Target, a four-helix bundle protein from Salinivibrio (possibly one domain of it): MRFKKLKVWQSACRLSCDIYKTMRTCNDYGFKDQITRSGLSIPSNIAEGEERESVKDQLRFLNIAKSSTAELITQIYIGIEIGYIEKTAGLSWINDAETIAASIGRLSKTKQTRINEDPADYMHPDN

Starting nanobody (VHH): QVQLQESGGGLVQAGGSLRLSCAASGNTFSKSLMGWYRQAPGKEREFVAAITTLGFTIYADSVKGRFTISRDNAKNTVYLQMNSLKPEDTAVYYCASINNGYWGQGTQVTVSS

The site was a helical surface of the target, with a largely hydrophobic patch (Ile73, Tyr77, Leu91 and Ile94) bordered by Lys87 and Thr88 on one side and Asn95 and Glu98 on the other. The starting binder met it through CDR1, CDR2 and a few framework residues. Numbering is sequential along each chain and follows no antibody scheme.

All structures and binding effects described here were predicted by computation, and none was measured in a laboratory. Each variant was made from, and compared with, the best design so far, called the baseline.

## Variant 1: I58L and Y59A

The CDR2 edits I58L and Y59A were together predicted to strengthen binding. Binder Ile58 had packed against target Tyr77, Ile80, Lys87 and Leu91, whereas leucine kept only Ile80 and Leu91. Binder Tyr59 had made a backbone hydrogen bond to target Lys87, which alanine only grazed. Binder Phe56 gained contact with target Leu91, so the hydrophobic packing may have rearranged favorably, but neither edit could be credited alone. Both entered the baseline.

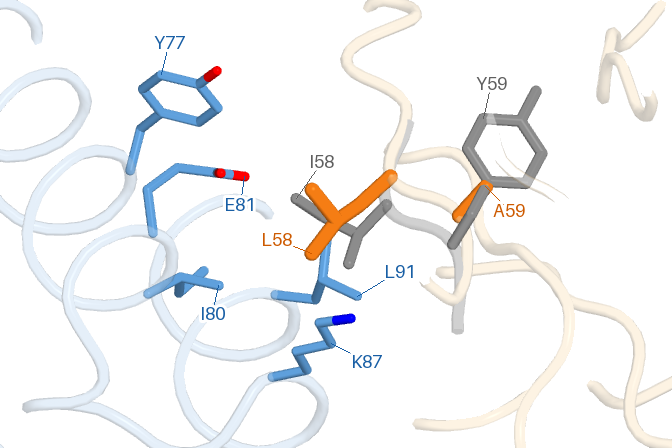
I58L and Y59A near target Tyr77, Ile80, Lys87 and Leu91, with old side chains in gray, new ones in orange and target residues in blue. Throughout, dashed lines are the polar contacts of just the one model drawn; a bond that most other predictions lack is treated as absent in the text.

## Variant 2: L54G

With L54G in CDR2, the modelled interface improved greatly. Glycine kept the binder's backbone hydrogen bond to target Glu98 and gave up the leucine's packing against it. Binder Thr53 gained packing on target Asn95 but lost a hydrogen bond to Glu98. The contact of binder Leu58 with target Ile80 also went, as did the salt bridge from binder Asp61 to target Lys87.

These losses did not account for the gain. Glycine may have eased the loop's conformation, or spared the carboxylate a hydrophobic neighbor. The edit was carried forward.

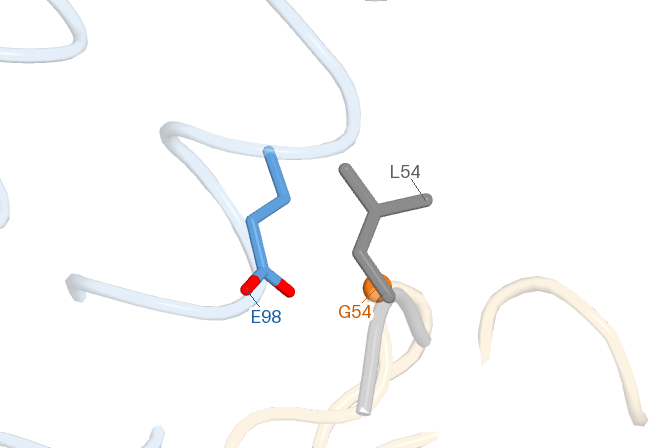
L54G beside target Glu98.

## Variant 3: N99R

N99R, in CDR3, was predicted to weaken binding. Binder Asn99 had only brushed target Ser92 and Asn95, while arginine formed a salt bridge with target Asp96. An exposed ion pair often gains little over hydration, and this one may not have offset the cost of fitting a larger side chain. The baseline kept Asn99.

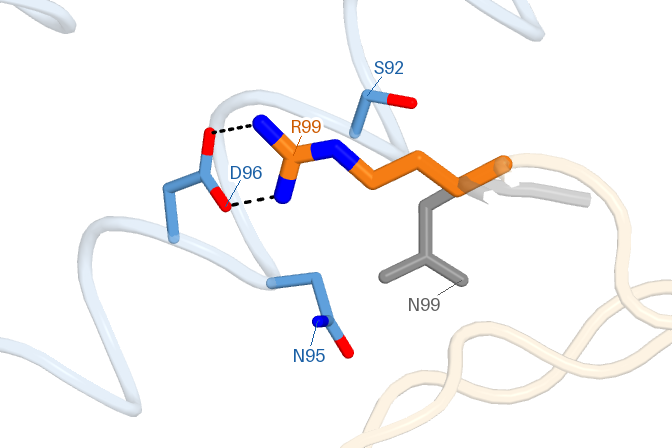
N99R near target Ser92, Asn95 and Asp96.

## Variant 4: T52M

The CDR2 variant T52M was predicted to bind far worse. Binder Thr52 had packed against target Ile94 and Asn95 and hydrogen-bonded to Glu98. With methionine, the binder could not be placed reliably. The longer side chain has no hydroxyl and probably could not fill both roles. The edit was dropped.

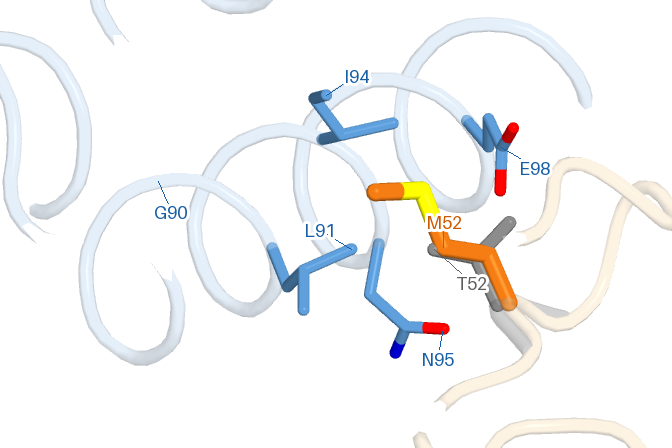
T52M laid onto the baseline pose, near target Leu91, Ile94, Asn95 and Glu98.

## Variant 5: T52N

The modelled interface deteriorated sharply with T52N, and no dependable pose emerged. Asparagine can donate a hydrogen bond, so polarity alone appeared insufficient. Threonine's compact, branched shape probably mattered for packing on target Ile94 while presenting a hydroxyl to Glu98. Binder Thr52 was retained.

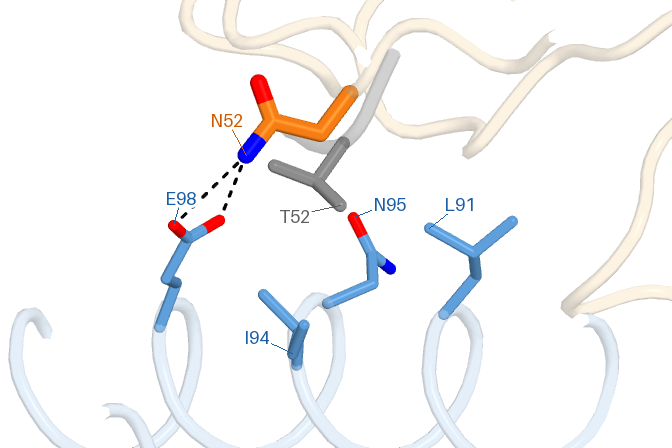
T52N near target Leu91, Ile94, Asn95 and Glu98.

## Variant 6: L58W

L58W, in CDR2, was predicted to weaken binding. Binder Leu58 had rested on target Lys87 and Leu91, and tryptophan extended this to Tyr77, Ile80 and Glu81. However, binder framework residue Phe47 lost its packing on target Leu91. The large ring may have shifted the surrounding fit, so that wider contact brought no benefit. The baseline was unchanged.

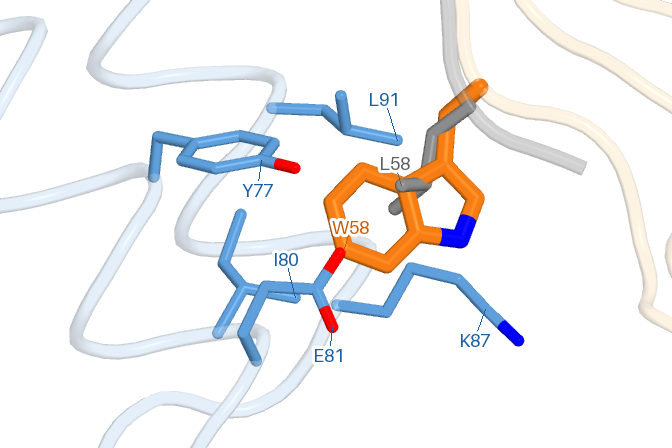
L58W among target Tyr77, Ile80, Glu81, Lys87 and Leu91.

## Variant 7: A50S, F56I and A59G

A variant combining A50S, F56I and A59G in CDR2 was predicted to bind much worse and had no trustworthy pose. In the baseline, binder Phe56 covered target Tyr77, Leu91 and Ile94, whereas binder Ala50 only grazed Leu91 and binder Ala59 made no steady contact. Removing the aromatic ring was a plausible cause, though the edits were not separated. None was kept.

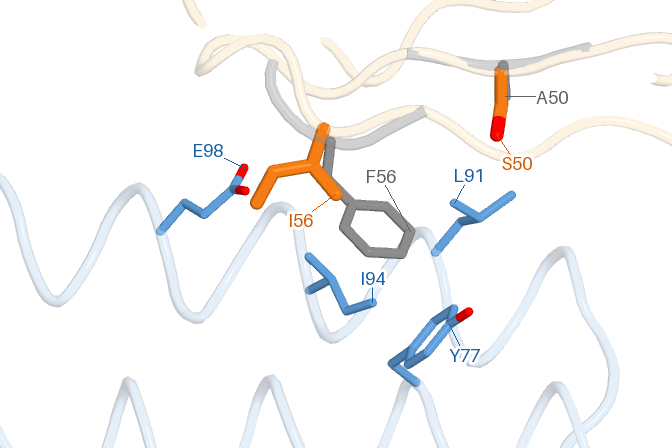
F56I and A50S laid onto the baseline pose, near target Tyr77, Leu91, Ile94 and Glu98.

## Variant 8: S32D

S32D, in CDR1, was predicted to weaken binding greatly. Serine and aspartate both made only marginal contact with target Asn95. Binder Thr53 exchanged packing on Asn95 for a hydrogen bond, and binder Phe47 left target Leu91. Binder Leu58 and Asp61 regained target Ile80 and Lys87, respectively.

These mixed shifts did not explain so large a loss. A negative charge may have been unfavorable near a helix carrying target Asp96 and Glu98. The edit was discarded.

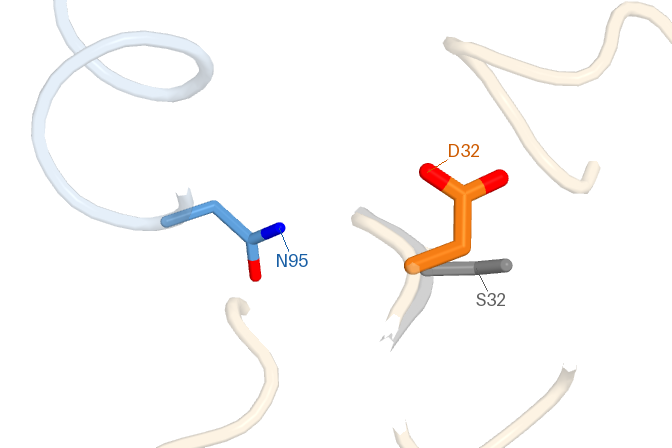
S32D beside target Asn95.

## Variant 9: L33T and G55D

With L33T in CDR1 and G55D in CDR2, the modelled interface deteriorated severely. Binder Leu33 had packed on target Leu91 and Asn95, while threonine offered only a hydrogen bond to Asn95. Binder Gly55 had grazed target Glu98, and aspartate made no stable contact.

Binder Ala50, Thr53 and Leu58 gained contacts with target Leu91, Asn95 and Ile80, respectively, without rescuing the variant. Lost hydrophobic cover, added negative charge or reduced loop flexibility could each have contributed. Neither edit was kept.

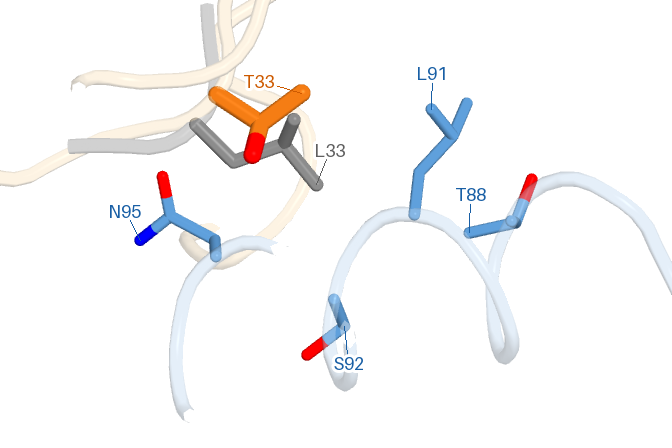
L33T near target Thr88, Leu91, Ser92 and Asn95.

## Variant 10: S32H and G54R

S32H in CDR1 and G54R in CDR2 gave a variant predicted to bind far worse. Histidine lost the serine's light contact with target Asn95. Arginine packed against target Glu98 without forming a salt bridge, and the glycine's backbone hydrogen bond disappeared.

Binder Thr53 gained a hydrogen bond to target Asn95, but binder Lys31 lost its backbone bond to that residue and binder Thr52 left target Ile94. The added bulk may have displaced both loops. The baseline stood.

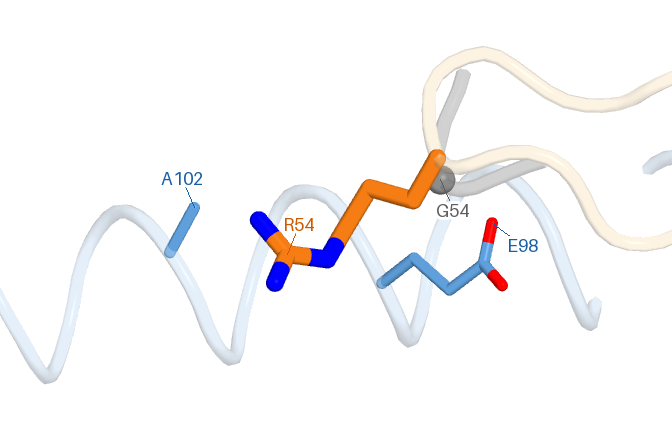
G54R near target Glu98 and Ala102.

## Variant 11: S32N

S32N left predicted binding essentially unchanged. Like serine, asparagine only brushed target Asn95, and no other contacts changed. Since asparagine is close to aspartate in size, this supported charge as the reason for the loss with S32D. The baseline kept Ser32.

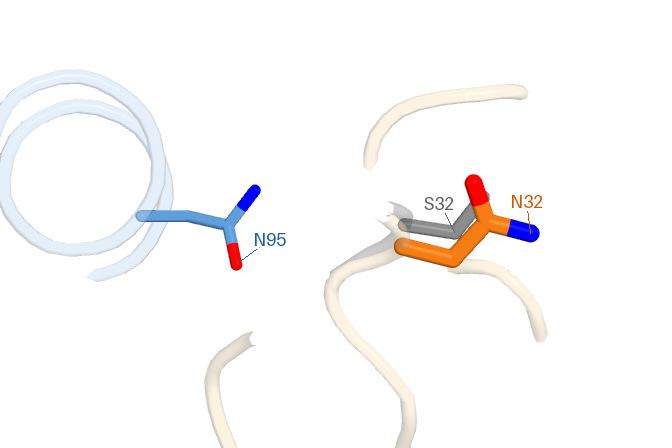
S32N beside target Asn95.

## Variant 12: T28I, T57L and L58A

The modelled interface improved with T28I in CDR1 and T57L and L58A in CDR2. Binder position 28 made no steady contact before or after. Binder Leu57 grazed target Leu91, where threonine had made no stable contact, and binder Ala58 kept the leucine's packing on target Lys87 and Leu91.

Elsewhere in the binder, Phe47 moved from target Leu91 to Thr88, Thr52 gained Leu91 as Phe56 lost it, and Thr53 traded packing on target Asn95 for a hydrogen bond. A smaller residue at 58 may have let the loop settle differently, but no edit was isolated. All three joined the baseline.

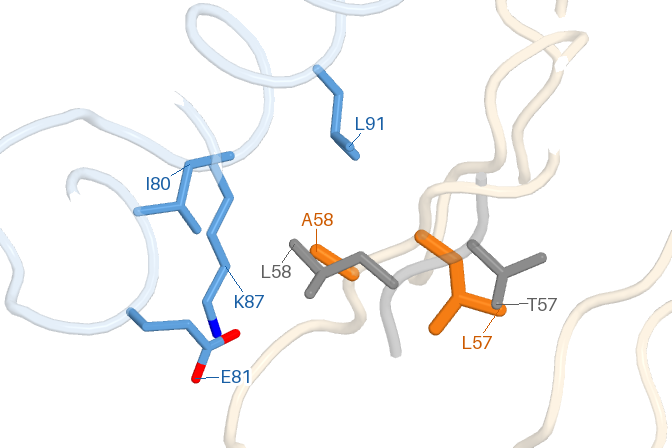
L58A and T57L near target Ile80, Glu81, Lys87 and Leu91.

## Variant 13: L33I, T52S and G54H

L33I in CDR1, with T52S and G54H in CDR2, was predicted to weaken binding greatly, leaving the pose uncertain. Binder Leu33 and Thr52 had both packed on target Leu91 and Asn95, and binder Thr52 and Gly54 had hydrogen-bonded to target Glu98. Isoleucine branches closer to the backbone, serine lacks a methyl group and histidine adds bulk, so any of them could have disturbed this cluster. All were dropped.

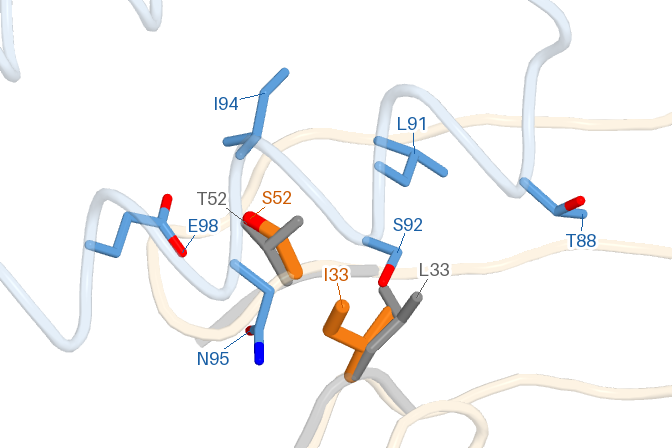
L33I and T52S laid onto the baseline pose, near target Leu91, Ile94, Asn95 and Glu98.

## Variant 14: N99I

The CDR3 variant N99I was predicted to bind much worse and could not be positioned with confidence. Binder Asn99 had made only glancing contact with target Asn95, too little to explain the result. Because arginine had also fared worse, asparagine may have suited the shape of CDR3 or its polar surroundings. It was retained.

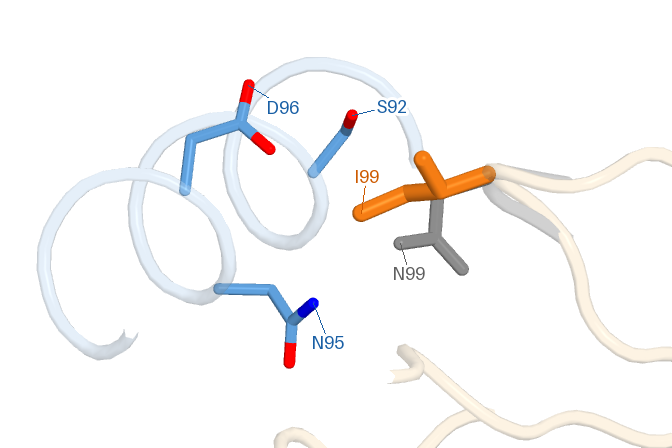
N99I laid onto the baseline pose, near target Ser92, Asn95 and Asp96.

## Variant 15: L33K

With L33K in CDR1, the modelled interface deteriorated greatly and no reliable pose remained. Binder Leu33 had packed against target Leu91, Ser92 and Asn95. Lysine would probably have placed a charge in this close-packed spot with no acidic partner to compensate. The baseline kept leucine.

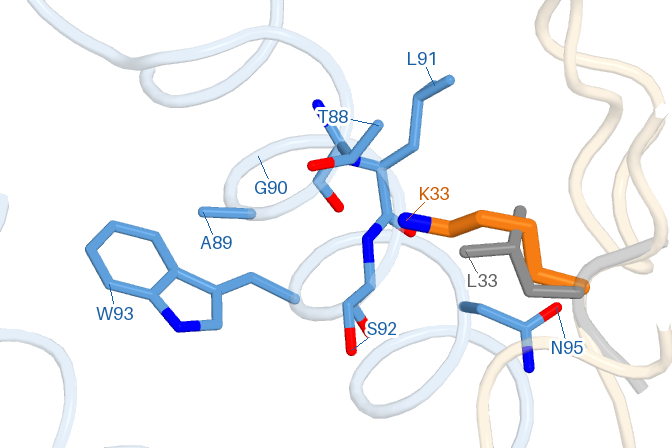
L33K laid onto the baseline pose, near target Thr88, Leu91, Ser92 and Asn95.

## Variant 16: K31N and T52H

K31N in CDR1 and T52H in CDR2 were together predicted to weaken binding severely, with no well-defined pose. Binder Lys31 had made a backbone hydrogen bond to target Asn95 and packed on Thr99, although it lay near the like-charged target Arg106. Any benefit from removing that repulsion could not be judged. The earlier losses at binder position 52 suggested that histidine alone might account for the outcome. Neither edit was kept.

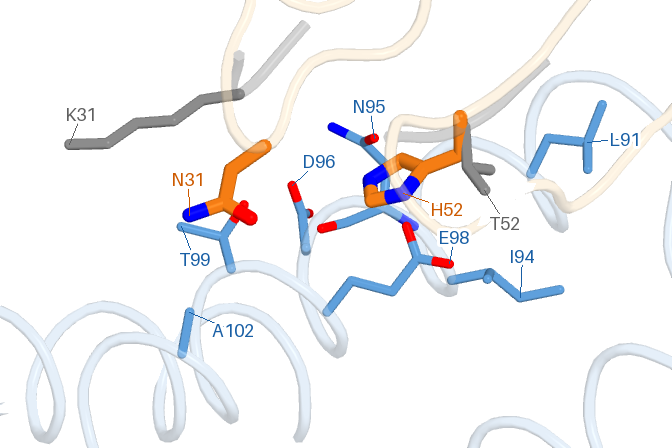
T52H and K31N laid onto the baseline pose, near target Ile94, Asn95, Glu98 and Thr99.

## Variant 17: S32L and G54Q

The variant with S32L in CDR1 and G54Q in CDR2 was predicted to bind worse. Leucine, like serine, only grazed target Asn95. Glutamine kept the backbone hydrogen bond to target Glu98 and added packing against it, as Leu54 had in the starting binder. Binder Lys31 moved away from target Arg106, but binder Thr53 lost a hydrogen bond to target Asn95. The result fitted a preference for glycine at 54, though S32L may have contributed. The baseline was unchanged.

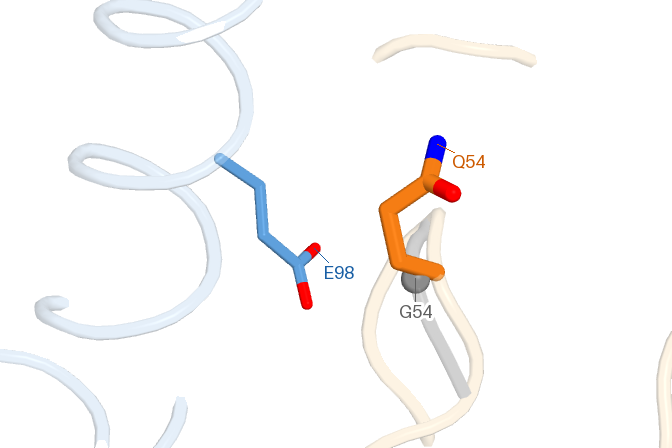
G54Q beside target Glu98.

## Variant 18: L33M, F56K and L57D

The modelled interface deteriorated sharply with L33M in CDR1 and F56K and L57D in CDR2, and the binder had no convincing placement. Binder Leu33 had packed on target Leu91, Ser92 and Asn95, binder Phe56 had covered target Ile73, Tyr77 and Ile94, and binder Leu57 had grazed target Leu91. Introducing charges beside this hydrophobic patch was probably costly, although the methionine's share was unknown. The edits were discarded.

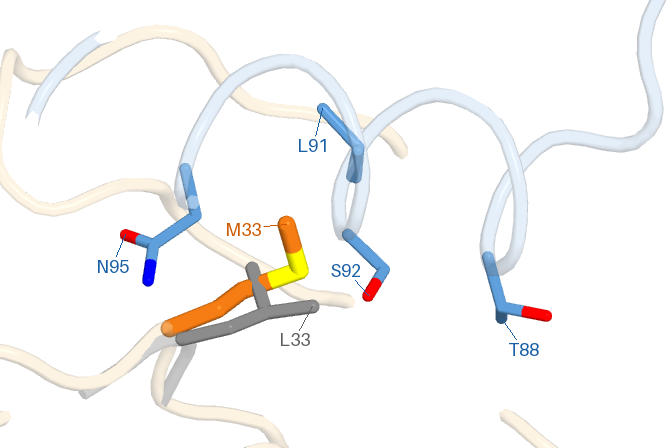
L33M laid onto the baseline pose, near target Thr88, Leu91, Ser92 and Asn95.

## Variant 19: T53V, G54L and A58V

The CDR2 edits T53V, G54L and A58V were predicted to weaken binding greatly. Binder Thr53 had hydrogen-bonded to target Asn95 and Glu98 through both backbone and side chain, whereas valine kept only the backbone bond to Asn95. Binder Leu54 kept its backbone bond to target Glu98 and again packed against it, and binder Val58 added contact with target Ile80. Losing the hydroxyl and reversing the favorable L54G edit were both plausible causes. None of the three was kept.

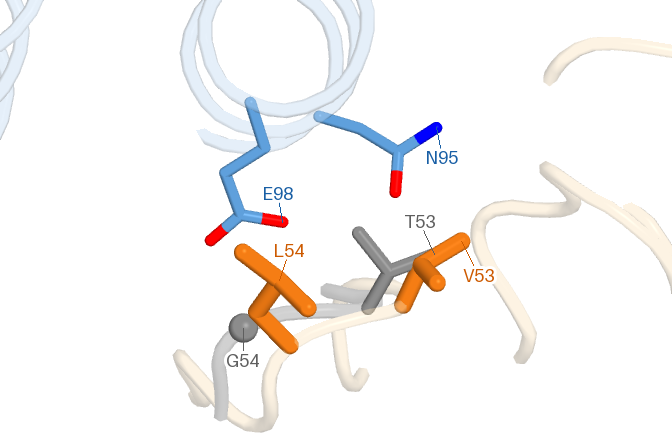
T53V and G54L near target Asn95 and Glu98.

## Final design

The best design was variant 12: QVQLQESGGGLVQAGGSLRLSCAASGNIFSKSLMGWYRQAPGKEREFVAAITTGGFLAAADSVKGRFTISRDNAKNTVYLQMNSLKPEDTAVYYCASINNGYWGQGTQVTVSS

It differed from the start by T28I, L54G, T57L, I58A and Y59A. It was predicted to bind far better than the starting nanobody, and its interface was modelled with confidence.

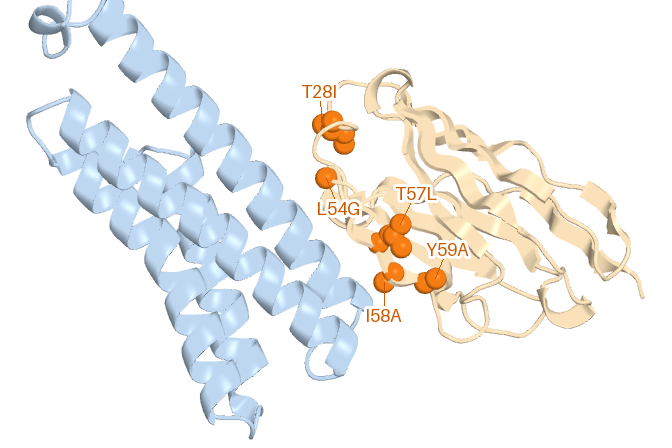
The whole final complex, with the target in pale blue, the binder in pale orange and side chains that differ from the start as orange spheres.

## What the predictions favored

Around target Asn95 and Glu98, the predictions favored a compact, hydrogen-bonding CDR2. Binder Thr52 combined packing with a bond to Glu98 and tolerated neither methionine nor asparagine. Binder Thr53 bonded to both target residues, and Gly54 bonded to Glu98 through its backbone, with glycine clearly preferred over leucine. In CDR1, Lys31 added a backbone bond to target Asn95.

Over the hydrophobic patch, they favored binder Leu33 against target Leu91 and aromatic Phe56 against target Ile73, Tyr77 and Ile94, although position 56 was only changed alongside other edits. Alanine sufficed at binder positions 58 and 59 beside target Lys87, which also formed a salt bridge with binder Asp61, while binder Phe47 rested on target Thr88.

The predictions disfavored, on the binder, a negative charge at 32, lysine at 33, tryptophan at 58, and arginine or isoleucine in place of Asn99. Every variant that restored a side chain at 54 also fared worse. Overall, they favored keeping the close packing and hydrogen bonds along the target helix from Leu91 to Glu98 over adding larger side chains to gain contacts.